# A nanobody interface with a halobacterial ArsR/SmtB family transcription factor

Target, an ArsR/SmtB family transcription factor from Halobacteria: MSEDRSADDVLDLLGDEYARAILAAVTTDAMSASELGSHCGMSVSTVYRRAESLVERDLLAERVRIDADGHHESVYEPTVEALRVEIQDGSFDVDVEQPSEDAVDRFTRVWEDIRDS

Starting nanobody (VHH): QWQLVESGGGLVQAGGSLRLSCTASGFSVSDVGMGWYRQTAGNEREWVAWIARLGETVYADSVKGRFTISRDNAKNTVYLQMNSLKPEDTAVYYCAANIYDESLGRNITYWGQGTPVTVSS

The site on the target combined a helical surface (S34, V44, Y48, E52, V55) with strands carrying E62, V64 and H71 to S74. The nanobody's CDR2 gathered around target E62 and V64, its framework residues Y37 and W47 hydrogen-bonded to target H72, and its CDR3 reached target H72 and V44. Numbering is sequential along each chain and follows no antibody scheme.

All structures and binding effects were computed, and none was measured. Each candidate carried nanobody mutations made on the parent sequence, meaning the best design up to that point.

## CDR2 and CDR3 across the helical surface and strands

With Y100V, the predicted association with the target seemed to hold, and the parent sequence was kept. Valine lay against target V44 as tyrosine had, while binder E102 gained contact with V44 and binder G105 made a backbone hydrogen bond to target S34. These additions may have offset the loss of the ring.

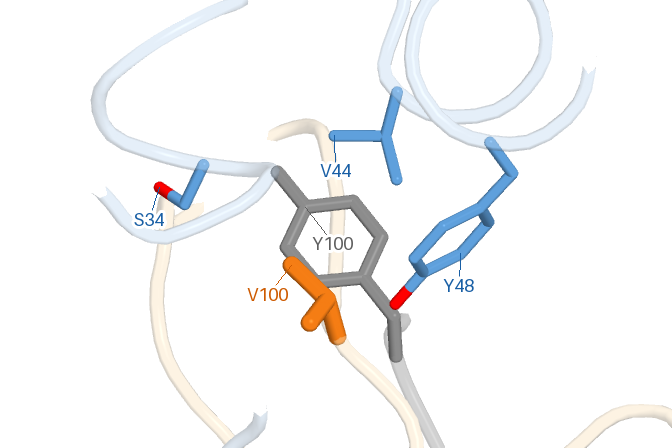
Y100V near target S34, V44 and Y48, with the old side chain gray, the new one orange and target residues blue. Each close-up shows one of several predicted models, with close polar atoms joined by dashes; only those that persist from model to model count as bonds in the text.

Versus the parent sequence, the V58E and N98S candidate was predicted to bind far worse. Binder V58 had rested on target V64, and N98 had hydrogen-bonded to the backbone of target H72. The candidate had no reliable pose. A charge beside nonpolar V64 was a plausible cost, but the two effects could not be separated.

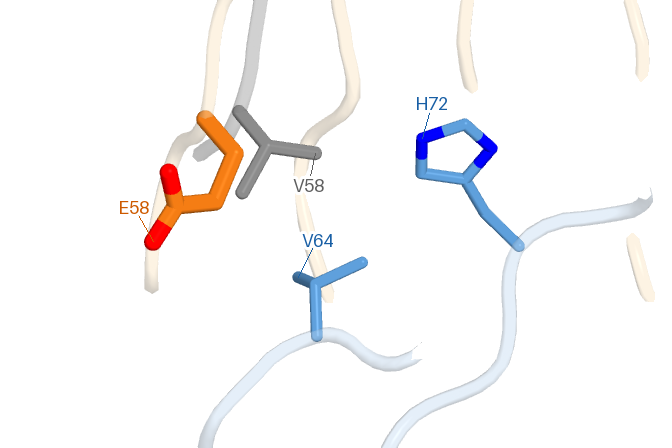
V58E near target V64 and H72.

In the A52G variant, the modelled bond with the target was far weaker than in the parent sequence. Alanine had sat against target E62, and no dependable pose emerged with glycine. Removing the methyl group may have left a gap or loosened CDR2.

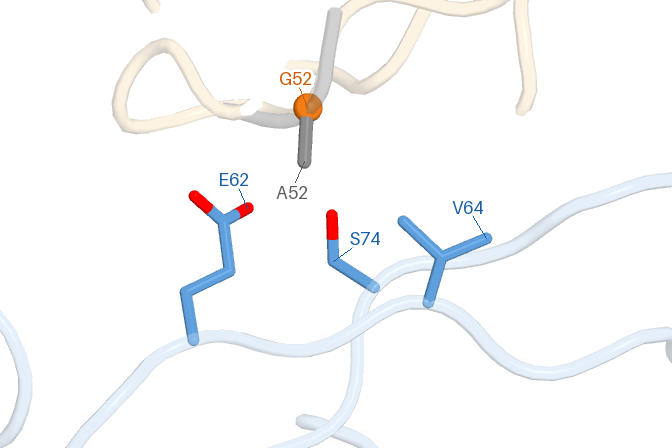
A52G near target E62, V64 and S74.

For W50Y with V58M, the computed consequence was that binding worsened. Binder W50 had covered target V64 and H72, with V58 also on V64. The new pose was uncertain, but a smaller ring or a longer, flexible methionine could have spoiled that shared patch.

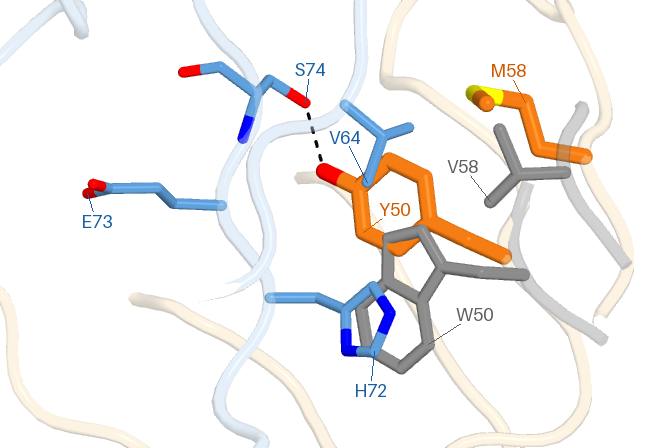
W50Y and V58M near target V64, H72, E73 and S74.

With R53D, E102M and T109W, the predicted association seemed to deteriorate sharply, leaving no trustworthy pose. Binder R53 had leaned on target Y48 and made a backbone hydrogen bond to target E62, whereas E102 and T109 had only grazed the target. Aspartate may have been repelled by E62, although either other mutation could have contributed.

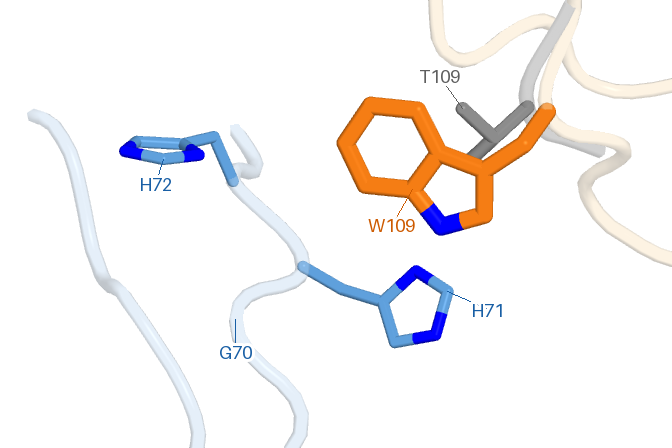
T109W near target G70, H71 and H72, overlaid on the parent's pose.

Against the parent sequence, the R53Y, L54I and V58I candidate was expected to bind far worse. The replaced residues had touched target Y48, E52, V55, E62 and V64, spanning helix and strand. The candidate could not be placed with confidence, so its contacts offered no explanation.

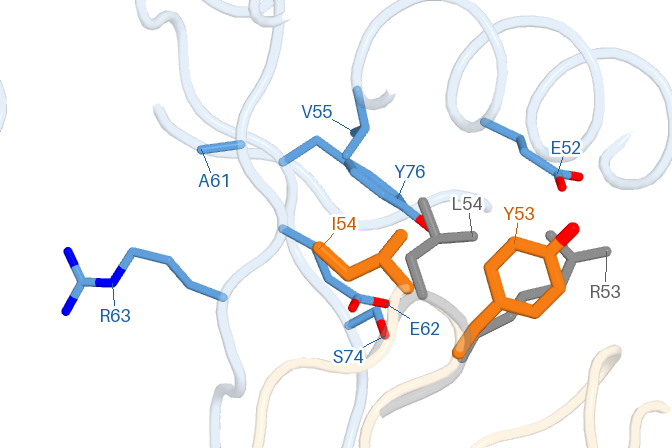
R53Y and L54I near target E52, V55, E62 and Y76, overlaid on the parent's pose.

## The loops around target Y48, E62 and V64

In the N107H variant, the predicted bond with the target was stronger, and this candidate became the parent sequence. Asparagine had only brushed target E73, while histidine hydrogen-bonded to target Y48. The larger polar ring probably reached a partner that the amide could not.

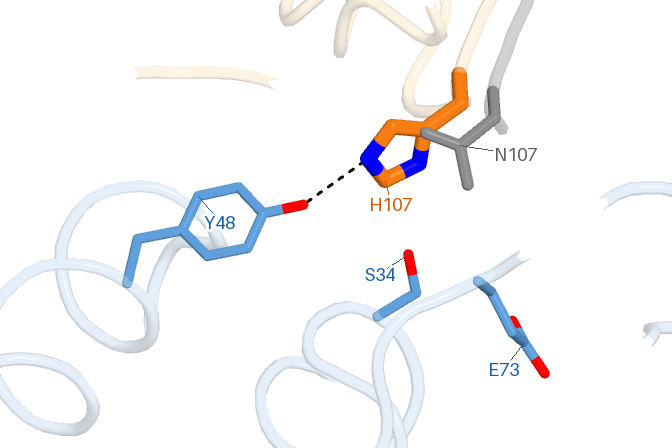
N107H near target S34, Y48 and E73.

When A52G was repeated on this parent, computed binding again worsened greatly. The methyl group that had met target E62 was gone, and the pose was unresolved. H107 evidently could not compensate.

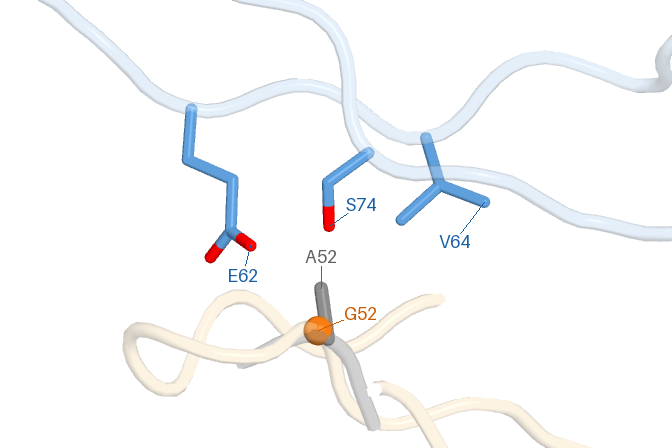
A52G beside target E62, V64 and S74.

With L54I alone, the modelled association seemed to deteriorate severely. Leucine had nestled among target E52, V55 and E62, with a backbone hydrogen bond to E62. Isoleucine gave no credible pose. As the two are equal in size and similarly hydrophobic, branching next to the backbone was the likely problem.

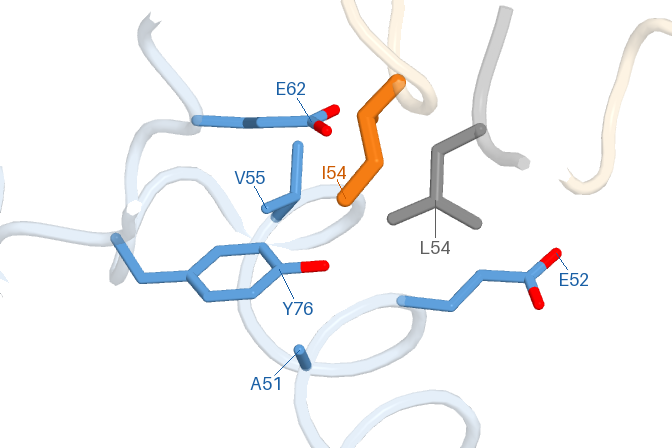
L54I near target A51, E52, V55, E62 and Y76.

Versus the parent sequence, W50S was predicted to bind far worse. No firm pose remained, probably because a small polar serine could not cover target V64 and H72 as the broad indole had.

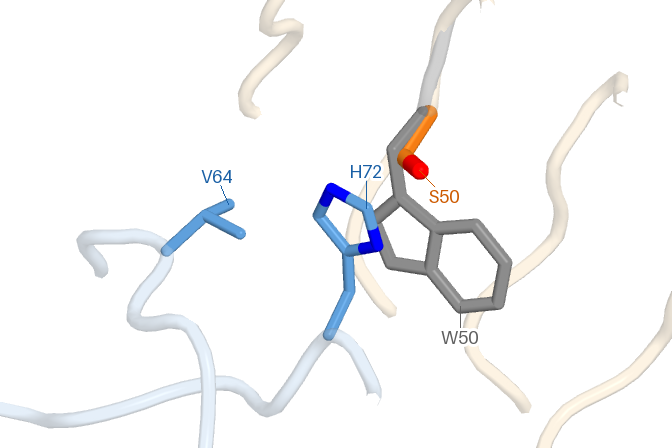
W50S near target V64 and H72, overlaid on the parent's pose.

In the G55R, E56R and Y100V variant, the computed bond was far weaker than in the parent sequence. Binder G55 and E56 had both made backbone hydrogen bonds to target E62, and the new arrangement was uncertain. Since Y100V had been tolerated earlier, the arginines were the likelier cause, perhaps distorting the turn despite a charge complementary to E62.

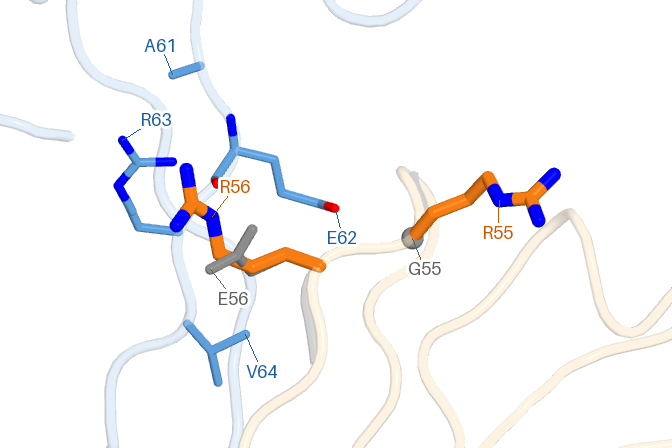
G55R and E56R near target A61, E62, R63 and V64, overlaid on the parent's pose.

The expected consequence of W50Y, L54F and Y100P together was poorer binding. They altered the residues lying on target H72, V55 and V44, respectively, and yielded no convincing pose. A smaller ring at 50, extra bulk at 54 or a proline constraining CDR3 could each have been responsible.

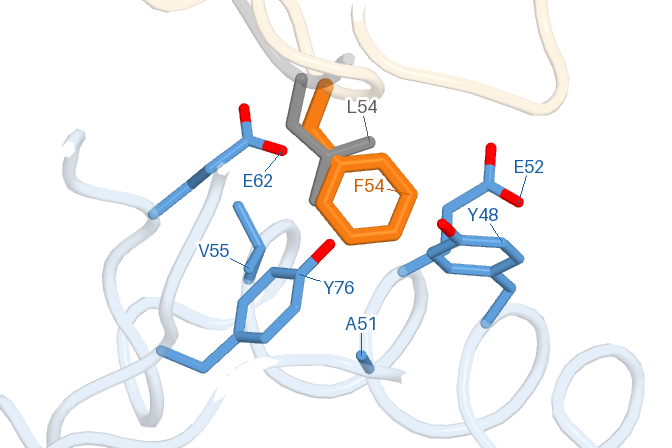
L54F near target Y48, A51, E52, V55, E62 and Y76.

With E56T and Y100W, the predicted association seemed to improve, and both entered the parent sequence. Threonine lost glutamate's contact with target R63 but kept the backbone hydrogen bond to target E62, adding bonds to that residue's backbone and side chain. It also removed a negative charge beside E62. Tryptophan covered target S34 as well as V44, so either mutation could have supplied the gain.

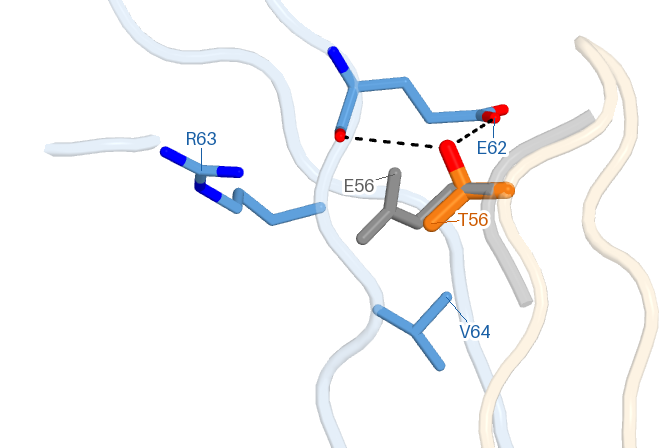
E56T near target E62, R63 and V64.

## The strand surface from target E62 to H71 and H72

Compared with the parent sequence, the T56E, N98D and I99T candidate was modelled to bind about equally well, and it was not carried forward. Glutamate gave up threonine's extra hydrogen bonds to target E62. Binder position 98 switched its hydrogen bond from the backbone of target H72 to target H71, while position 99 made no steady contact before or after. Binder E102 gained a bond to the backbone of target V44, and H107 settled against target H71. Gains in CDR3 may have balanced a loss in CDR2.

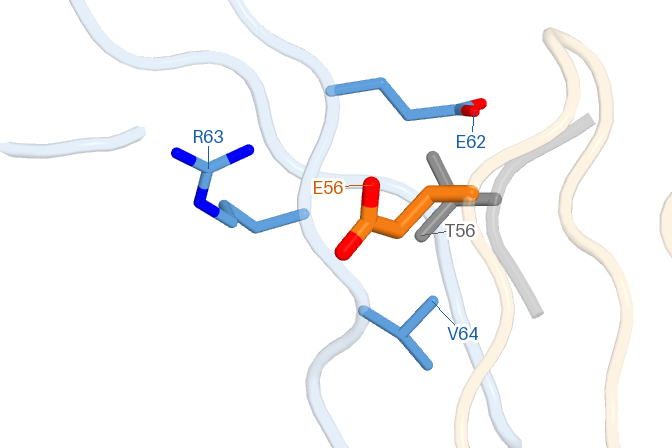
T56E near target E62, R63 and V64.

In the W50Y and A52K variant, the predicted bond was far weaker than in the parent sequence, with no clear pose. Lysine may have been too long for alanine's place against target E62, whatever its charge. Tyrosine also offered less surface for target V64 and H72.

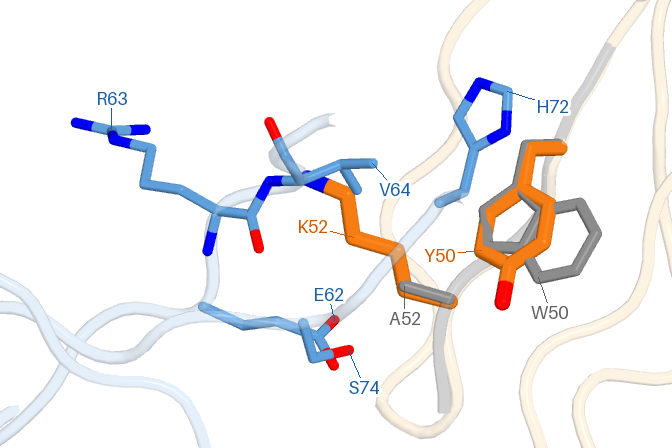
A52K and W50Y near target E62, V64 and H72, overlaid on the parent's pose.

For N98D alone, the computed result was that binding worsened greatly. Asparagine's hydrogen bond to the backbone of target H72 disappeared, and aspartate only skimmed target H71 and H72. Unlike an amide, a carboxylate cannot donate a hydrogen bond, which may explain the loss.

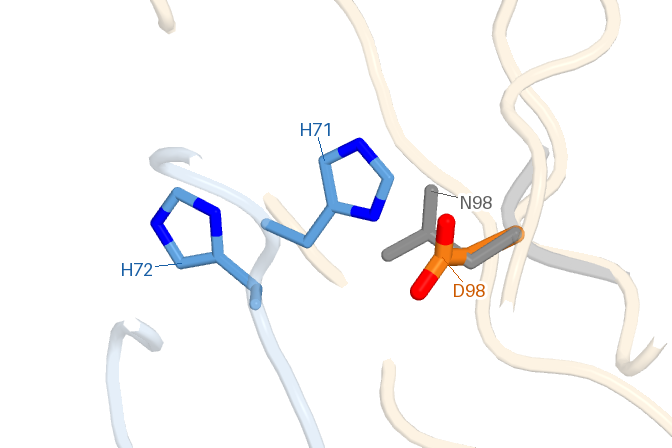
N98D near target H71 and H72.

With N98D, I99T and W100Y, the modelled association seemed to improve, giving a new parent sequence. Binder D98 traded the H72 backbone bond for one to target H71, and Y100 covered target S34 and V44 as tryptophan had. Binder E102 touched target V44 and bonded to its backbone, while H107 met target H71. Both candidates in which D98 bonded to H71 carried T99, which had no steady target contact and may have acted by shaping the loop.

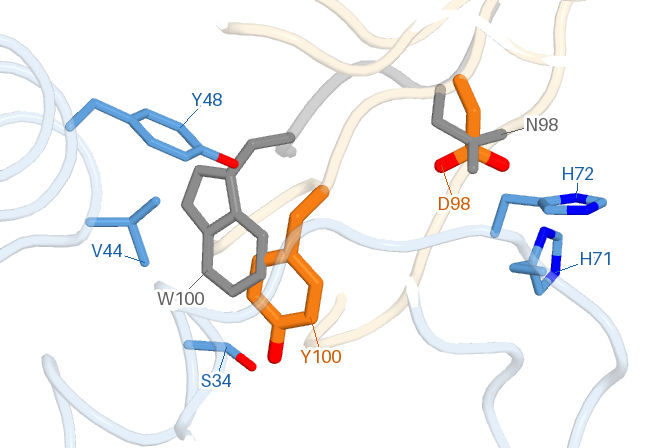
W100Y and N98D near target S34, V44, Y48, H71 and H72.

Versus that parent sequence, D98H was predicted to bind far worse. Histidine hydrogen-bonded to target D67 and lay against target H71, but aspartate's bond to H71 was lost, as was binder H107's contact there. The ring may have displaced a more favorable arrangement.

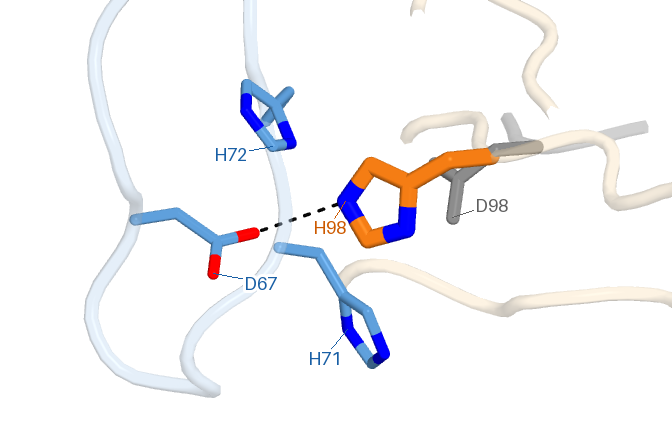
D98H near target D67, H71 and H72.

## The whole interface

The best design carried E56T, N98D, I99T and N107H. It was predicted to bind far better than the start, with moderate confidence in the modelled interface.

Final nanobody: QWQLVESGGGLVQAGGSLRLSCTASGFSVSDVGMGWYRQTAGNEREWVAWIARLGTTVYADSVKGRFTISRDNAKNTVYLQMNSLKPEDTAVYYCAADTYDESLGRHITYWGQGTPVTVSS

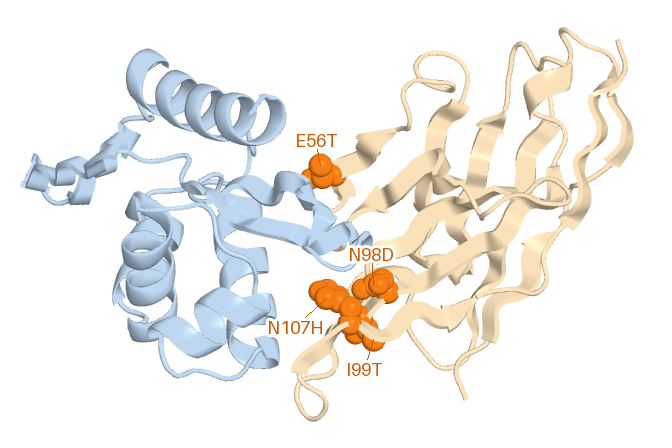
The final complex, with the target pale blue, the binder pale orange and side chains that differ from the start as orange spheres.

The predictions favored a closely fitted CDR2, with binder residues 53 to 56 making backbone hydrogen bonds to target E62. The preferred side chains were a broad tryptophan at 50, a small alanine at 52, arginine at 53 against target Y48, leucine at 54, glycine at 55, a short hydroxyl-bearing threonine at 56 and valine at 58 against target V64. Support for 53, 55, 56 and 58 came only from combined mutations. Framework W47 helped cover target H72.

In CDR3, the predictions favored a residue at 100 able to cover target V44, and polar partners for the target's strand: D98 bonded to target H71 when accompanied by T99, and H107 ended up against H71 and bonded to target E73. They disfavored glycine at 52, serine at 50, isoleucine at 54, histidine at 98 and N98D on its own, as well as the combinations that brought bulkier or newly charged side chains to 52 through 55 or to 58.